# A nanobody against hydroxymyristoyl-ACP dehydratase

A glutamate on a β-strand, paired with two arginines of the starting nanobody, marked this site on hydroxymyristoyl-ACP dehydratase from Bacteroidaceae. The surrounding strands offered a patch of valine, leucine and methionine, several long polar side chains and some accessible backbone. All structures here were modeled, and the effects on binding are estimates that no experiment has tested.

Target sequence: MLLENFYKIIHIKEREDGKQEIEIELNPGHVLYQGHFPGQPVVPGVCTLQIIKESAEQIASQPLQYVQIASSKFLSAINPLETPLLQLFIRLEKTEEHLFKLQAEGICNGKEFIKLKAVLMASKYQ

Starting nanobody: QVQLVESGGGLVQAEGSLRLSCLVSGDFSNYYFMGWYRQAPGKQREFVARITKFGSTDYADSVRGRFTISKDNSKKTLYLQMGSLQPEDTAVYYCRLRGYDDYWGQGTQVTVSS

In silico complex, binder last:
């Protein structure tokens, strides 16, 4: 599955608390939604994990890979036809050479849809 | 959630050997870094050895060539084989499991007599 044309990052803003705020626009016409699900499109949870990883890659300016999902809570479904706009709040902290601690929260239409705690690693180091 | 229990410490004469073990209760193979640290009296805790989940290793210069870190995923156990021990190696040795959270064992005393 190609995530190209699935979404775009509208902008990234650093908050005073050190978190990055990322505004995401989904593409409601993406071919993935023809199968997931006909008549009622839903963003797959794995796609939200991919969007968060790619947002973290923008913040860190380098390719990253998940090396641990410590917790993931999928709190609500996203229908891109109801609203294509997501807000992500990401704290990305370098903890060792080539390792990053990730905290992420996602908001869609005033509702939290994901809370994520993970460890990412620079892909070139692997 | 995750507990680490070190064993294998004790008193040994200089030039002797010891093998430390760290038994992990809970998730073991998902963590990227596993390692050993030590703390001598009056000193800060210092890095000794590290192994990644893919088997890549790294050592402090003071122990390189004398100590070997290894792991056994099926036994959920991290090992430190210590050879050519010197009195300067006397310390409490701690295992560490590093992921999103940082887990440490309670430590095992290693004492090297001259």
């Amino acid at each position: 599955m190609l995530l190209e044309n699935f979404y775009k990052i509208i902008h990234i803003k650093e908050r005073e608390d050190g978190k990055q705020e990322i505004e995401i626009e989904l593409n409601p016409g993406h071919v993935l939604y023809q199968g997931h699900f006909p008549g009622q499109p839903v963003v797959p949870g794995v796609c939200t994990l991919q969007i968060i990883k790619e947002s973290a890659e923008q913040i860190a300016s380098q390719p990253l890979q998940y090396v641990q999902i410590a917790s993931s809570k999928f709190l609500s479904a996203i229908n891109p036809l109801e609203t294509p706009l997501l807000q992500l709040f990401i704290r990305l902290e370098k903890t060792e050479e080539h390792l990053f601690k990730l905290q992420a929260e996602g908001i869609c239409n005033g509702k939290e849809f994901i809370k994520l705690k993970a460890v990412l690693m620079a892909s070139k180091y692997q | 959630q995750v507990q680490l229990v070190e064993s294998g410490g004790g008193l040994v004469q200089a030039e002797g050997s010891l093998r430390l073990s760290c038994l992990v209760s809970g998730d073991f193979s998902n963590y990227y870094f596993m390692g050993w640290y030590r703390q001598a009296p009056g000193k800060q805790r210092e890095f000794v050895a590290r192994i990644t989940k893919f088997g890549s290793t790294d050592y402090a210069d003071s122990v390189r060539g004398r100590f070997t870190i290894s792991k056994d995923n099926s036994k959920k156990t991290l090992y430190l084989q210590m050879g050519s021990l010197q009195p300067e190696d006397t310390a409490v040795y701690y295992c560490r499991l590093r992921g999103y959270d940082d887990y440490w064992g309670q430590g095992t005393q290693v004492t090297v007599s001259s």

Residues are numbered sequentially along each chain, without an antibody numbering scheme. Each mutant was made from the parent, meaning the best design up to that point, and compared with it.

## The CDR loops across the strands

The first mutant was K53M/Y100Q. In CDR2, K53 had hydrogen-bonded to the backbone of target V67. In CDR3, Y100 had made backbone hydrogen bonds to target Q68 and K101, hydrogen-bonded to Q103, and lain against A70, K101, Q103, K117 and A118. In the prediction, the change seemed to hurt. The mutant could not be placed reliably on the target, and either the lost amine or the lost ring may have been responsible.

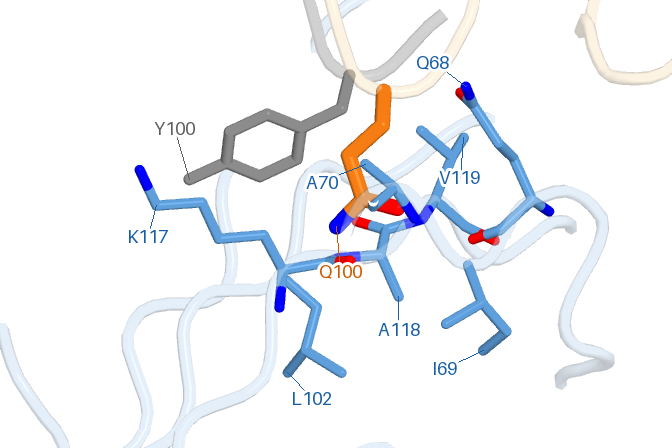
Y100Q is laid onto the parent's pose, with the old side chain gray, the new one orange, and target residues including Q68, A70 and K117 blue. Each close-up shows one of several predicted models, with close polar atoms joined by dashes; a bond that most other predictions lack is treated as absent in the text.

F33W/G99F enlarged F33 in CDR1, which had rested against target E96 and L99, and G99 in CDR3, which had only grazed target Q68 and V119. Built from the starting design, it was predicted to be the weaker binder. Its position on the target was uncertain, though the added bulk may have crowded the interface.

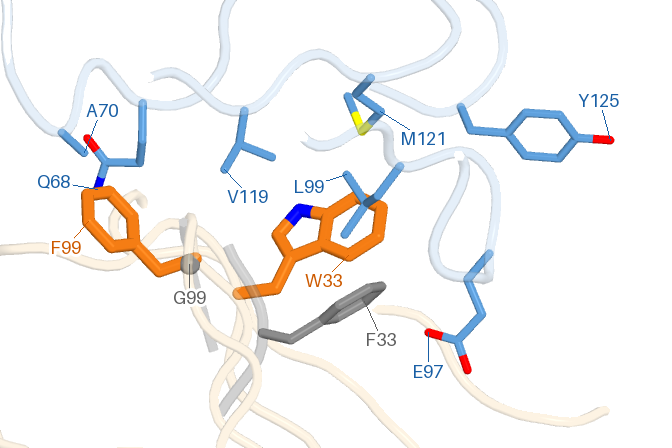
F33W/G99F is shown with target Q68, L99, V119 and M121.

R98L removed a CDR3 arginine that had formed a hydrogen bond to target T95 and a salt bridge with E96. Against the parent, it likely won on predicted binding, and it was carried forward. L98 leaned on target E96, while binder N30 gained a backbone hydrogen bond to target Q68 and binder F33 lost contact with E96. With binder R96 already pairing with that glutamate, a compact nonpolar neighbor may have suited it better than a second positive charge.

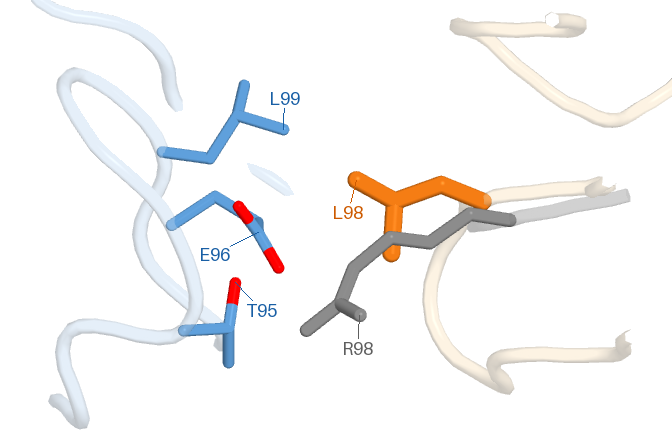
R98L is shown beside target T95, E96 and L99.

## CDR3 and its neighboring loops

G99S/Y100F gave a side chain to the glycine near target Q68 and V119, and took the hydroxyl from the tyrosine that had bonded to target Q103. Here the swaps lowered predicted binding, and no dependable pose emerged. Keeping the ring was not enough in this pair, although the cost could have come from the serine as easily as from the missing hydroxyl.

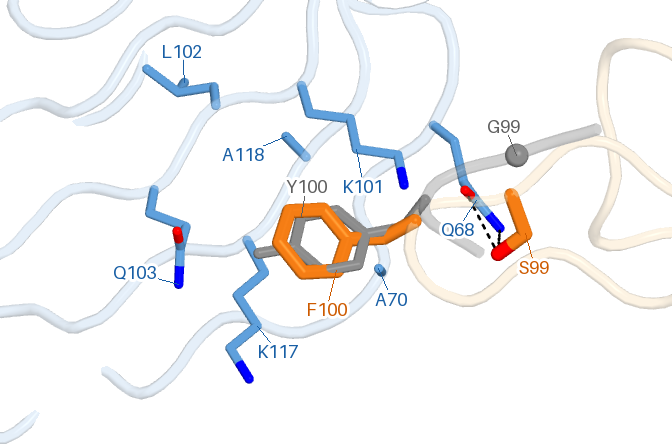
G99S/Y100F is shown among target Q68, A70, K101 and Q103.

N30H/Y100N replaced CDR1 residue N30, which had touched target Q68 and made a backbone hydrogen bond to it, along with the tyrosine lying against target A70 and K117. This mutant was modeled as a much weaker binder than the parent. Its contacts could not be read with confidence, but asparagine was probably too short to cover the tyrosine's surface. The histidine's share was unknown.

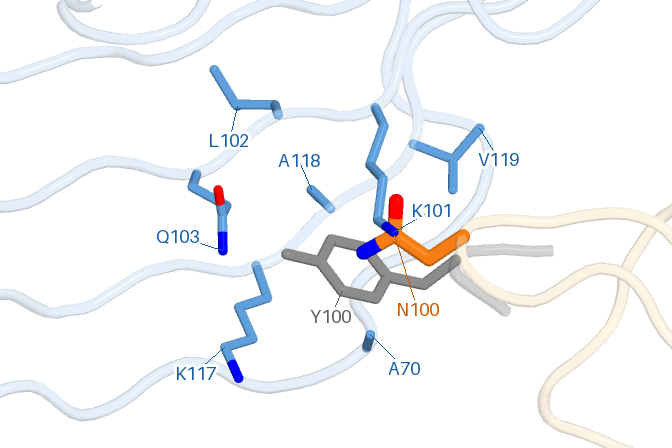
Y100N is laid onto the parent's pose near target A70, K101, Q103 and K117.

F33Q/K53Y altered the binder's contact with target L99 and its hydrogen bond to the V67 backbone. The change seemed to hurt badly in the model, which found no settled placement. Glutamine would be a poorer partner for leucine, and tyrosine lacks lysine's flexible, charged tip, so either swap could have contributed.

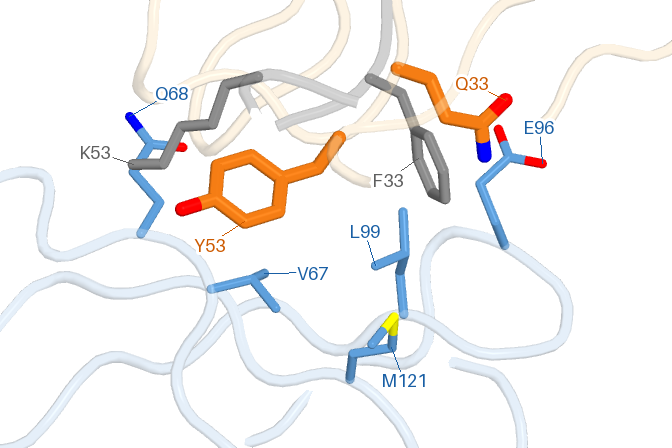
F33Q/K53Y is shown with target V67, Q68, E96 and L99.

Y100Q, this time alone, replaced the ring that had spanned target A70, K101, Q103, K117 and A118. Built from the R98L parent, the mutant was predicted to be by far the weaker binder. No reliable pose was found, but the loss could be assigned to this position. Glutamine can still form hydrogen bonds, which suggested that the tyrosine's broad, rigid shape mattered.

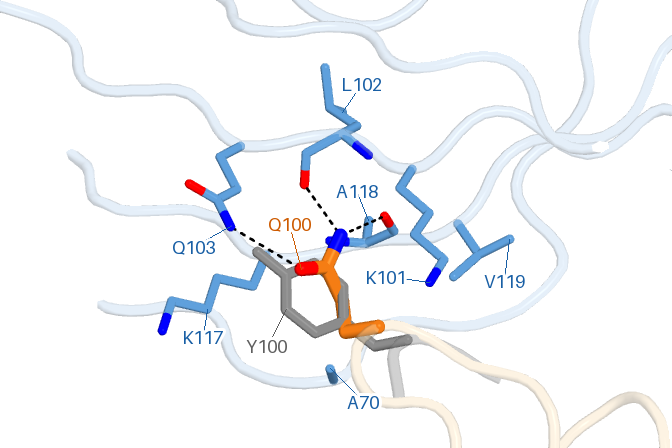
Y100Q is shown against target A70, K101, Q103 and A118.

Y100G removed the same side chain entirely, and with it the means of reaching target Q103 and K117. Against the parent, it likely lost heavily on computed binding. The binding geometry was unresolved. Glycine could in principle keep the backbone hydrogen bonds, but it probably left the surface uncovered and loosened the loop.

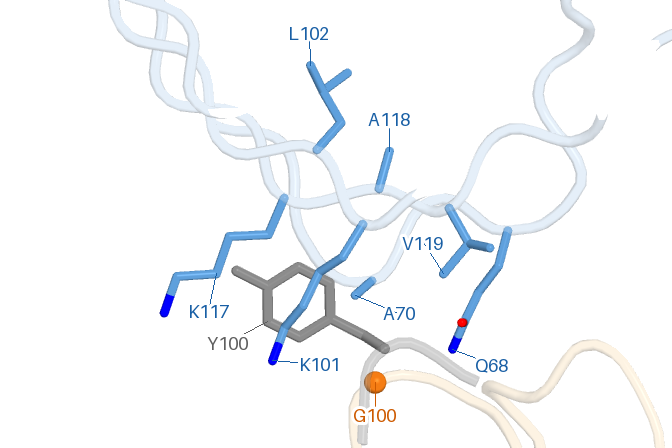
Y100G is laid onto the parent's pose beside target Q68, A70, K101 and K117.

F33V/G99F shrank the binder residue resting on target L99 and put a ring where glycine had skimmed target Q68 and V119. Here the swaps sharply lowered predicted binding, leaving no trustworthy pose. Both mutants carrying G99F had fared poorly, consistent with limited room at that position, but each had also changed F33.

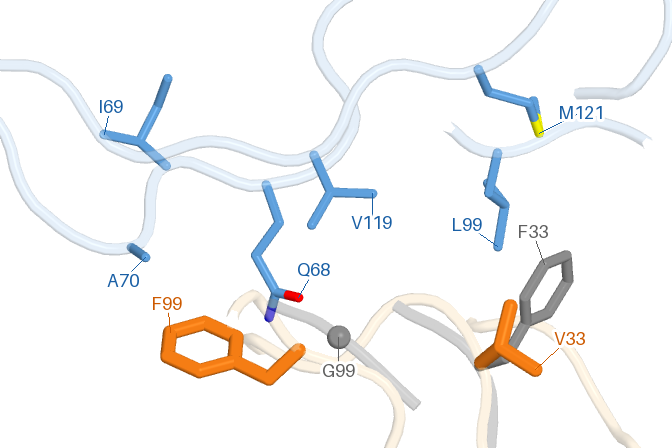
F33V/G99F is shown with target Q68, A70, L99 and V119.

## CDR1, CDR2 and the nonpolar patch

Y32N/R96Y replaced CDR1 residue Y32, which in this parent lay against target V67 and M121, and CDR3 residue R96, the salt-bridge partner of target E96. The mutant was expected to be a far weaker binder than the parent. It could not be positioned with confidence. Losing the charge pair and putting a polar amide by nonpolar side chains were both plausible costs.

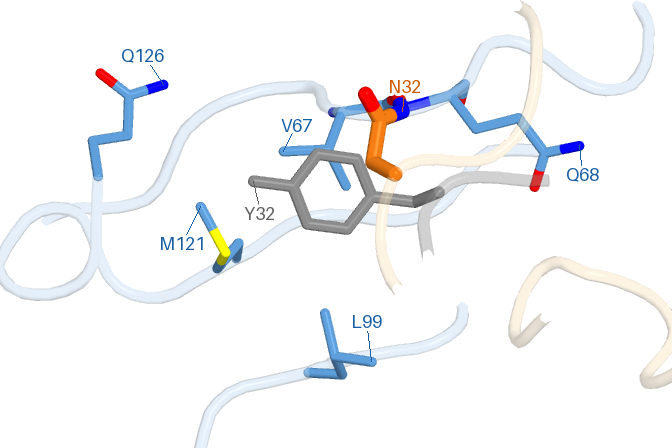
Y32N is shown near target V67, L99 and M121.

K53R exchanged the lysine bonded to the backbone of target V67 for another positive residue. The change seemed to do nothing to predicted binding, and the parent kept its lysine. R53 made the same hydrogen bond, so either long donor apparently served.

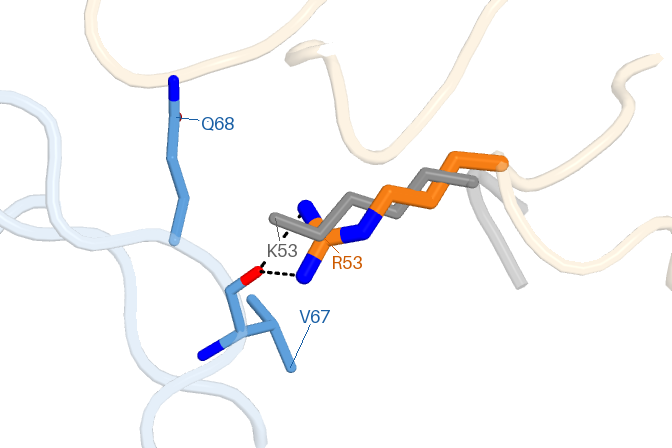
K53R is shown next to target V67 and Q68.

Y32V/S56K changed the tyrosine on target V67 and M121, together with a CDR2 serine that had no lasting target contact. Built from the R98L parent, it was predicted to be much the stronger binder and became the new parent. V32 nestled against target V67, L99 and V119, while K56 found no consistent partner. A small branched side chain may have fitted this nonpolar patch better than tyrosine, but neither swap was tested alone.

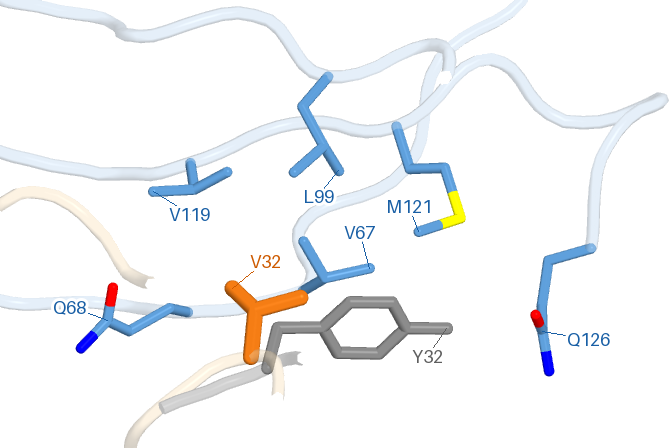
Y32V is shown among target V67, L99, V119 and M121.

## The loops around target E96 and Q68

L98R/Y100E restored arginine where leucine now touched target E96 and L99, and put an acid in place of the tyrosine lying along target K101, Q103 and K117. Against the parent, it likely lost by a wide margin on modeled binding. No clear pose remained. Any attraction between the new glutamate and the target's lysines apparently failed to make up for losing the ring and undoing R98L.

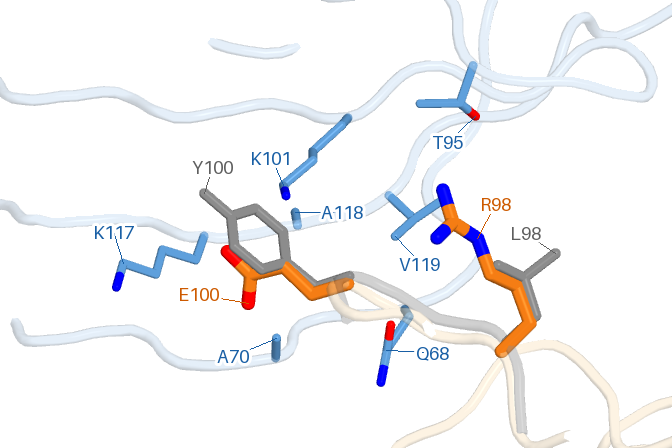
L98R/Y100E is laid onto the parent's pose with target Q68, T95, K101 and K117.

N30L/R96N removed the asparagine that had hydrogen-bonded to target Q68 and the I69 backbone, and the arginine paired with target E96. Here the swaps greatly lowered predicted binding. L30 only brushed target V67 and Q68, and N96 held no stable contact. Binder K56 reached target Y125, while binder L98 left target L99. The broken salt bridge was a likely cause, though this pair could not separate it from the CDR1 swap.

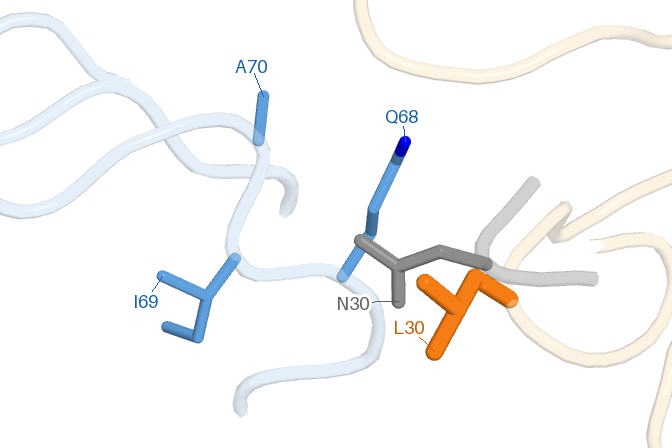
N30L is shown beside target Q68, I69 and A70.

R96S changed only the arginine that had bridged to target E96. This mutant was computed to be a much weaker binder than the parent. S96 made no lasting contact, and binder L98 came away from target E96 and L99. New contacts from binder N30, F33 and K56, to target Q68, E96 and Y125 respectively, did not compensate. The arginine probably supplied a charge pair and also helped seat the neighboring part of CDR3.

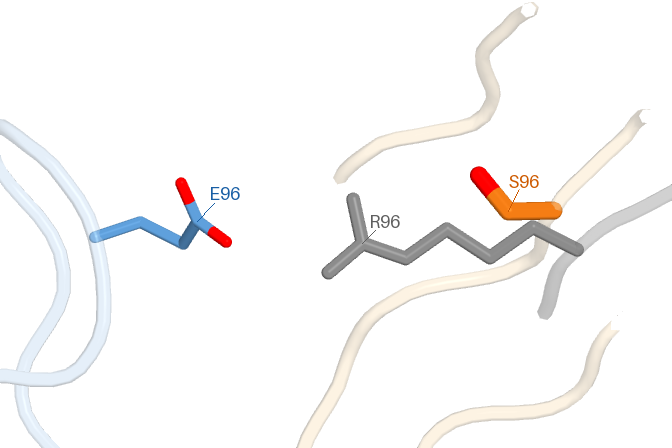
R96S is shown with target E96.

F33W/Y100V enlarged a phenylalanine that by now only skimmed target E96, and shortened the tyrosine that had stretched across target A70, K101, Q103, K117 and A118. In the prediction, the change seemed to hurt severely. W33 met target L99. V100 kept the backbone hydrogen bonds to target Q68 and K101 and touched A70 and V119, but no longer reached Q103, K117 or A118. In line with the single swaps at Y100, this suggested that backbone pairing needed the support of a broad side chain, though W33 may have added to the loss.

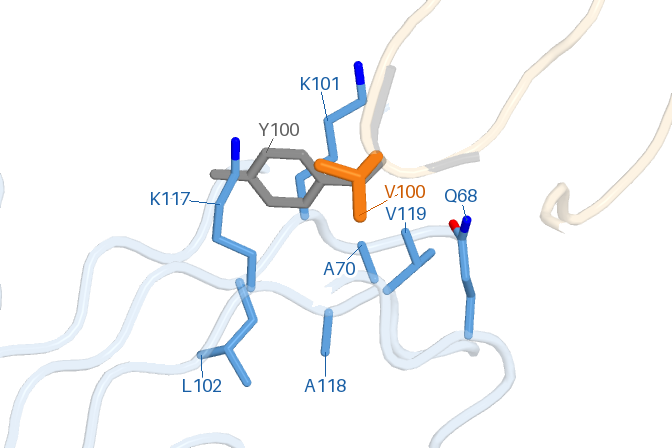
Y100V is shown among target Q68, A70, K101 and V119.

R96K/G99E put lysine in place of the arginine paired with target E96, and glutamate in place of the glycine close to target Q68 and V119. Built from the same parent, it was predicted to be the weaker binder. K96 kept the salt bridge, and E99 hardly engaged the target. Binder Y37 gained a hydrogen bond to target E96, binder F33 gained contact with it, and binder L98 lost it. Binder V32 traded target L99 for Q68, and binder K53 lost its bond to the target V67 backbone. Either swap may have shifted how the loops sat, even with the charge pair intact.

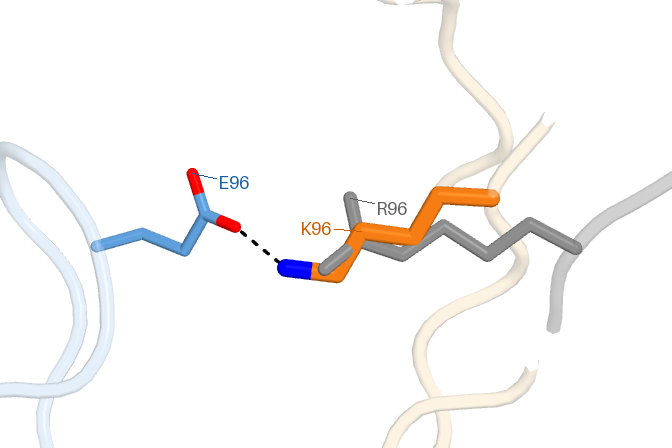
R96K is shown with target E96.

N30S/M34L shortened the asparagine bonded to target Q68 and the I69 backbone, and replaced a CDR1 methionine that had no regular target contact. Against the parent, it likely won on predicted binding, and both swaps were kept. S30 only grazed target Q68, and L34 made no stable contact. Elsewhere, binder F33 settled against target E96 and Y125, and binder F54 against target M121. The swapped residues' own contacts did not explain the gain, which may have come from a repositioning of CDR1.

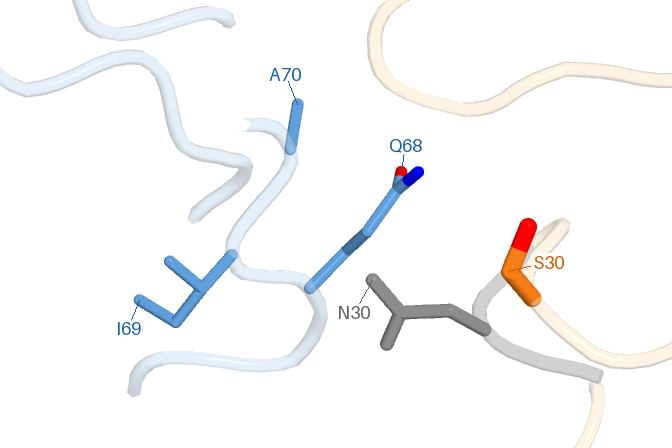
N30S is shown beside target Q68, I69 and A70.

## The whole interface

The best design carried N30S/Y32V/M34L/S56K/R98L. It was predicted to bind far better than the starting nanobody, and its interface was modeled with moderate confidence.

Final nanobody: QVQLVESGGGLVQAEGSLRLSCLVSGDFSSYVFLGWYRQAPGKQREFVARITKFGKTDYADSVRGRFTISKDNSKKTLYLQMGSLQPEDTAVYYCRLLGYDDYWGQGTQVTVSS

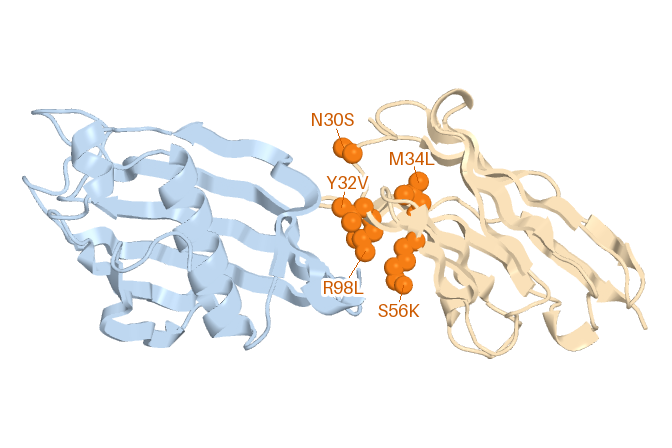
The final complex is shown with the target pale blue, the binder pale orange, and the side chains that differ from the start as orange spheres.

The predictions favored a binder anchored by two CDR3 residues, each supported by single swaps. Tyrosine at position 100 covered target A70, K101, Q103 and K117 through V119, with hydrogen bonds to Q68 and Q103. Arginine at position 96 paired with target E96, which in the final model also accepted a hydrogen bond from binder framework residue Y37. Between the anchors, leucine was preferred to a second arginine at 98. Glycine remained at 99, although its replacements were only tried alongside other swaps.

On the target's nonpolar patch of V67, L99, V119 and M121, the favored design placed a compact valine at binder position 32 and phenylalanines at 33 and 54. Either lysine or arginine at 53 could bond to the target V67 backbone. Binder S30, L34 and K56, the last lying against target Y125, were favored only as parts of pairs, as was V32.

The predictions argued most clearly against a small or nonaromatic residue at binder position 100 and against losing the positive charge at 96. More tentatively, they disfavored adding a side chain at 99 or replacing the phenylalanine at 33.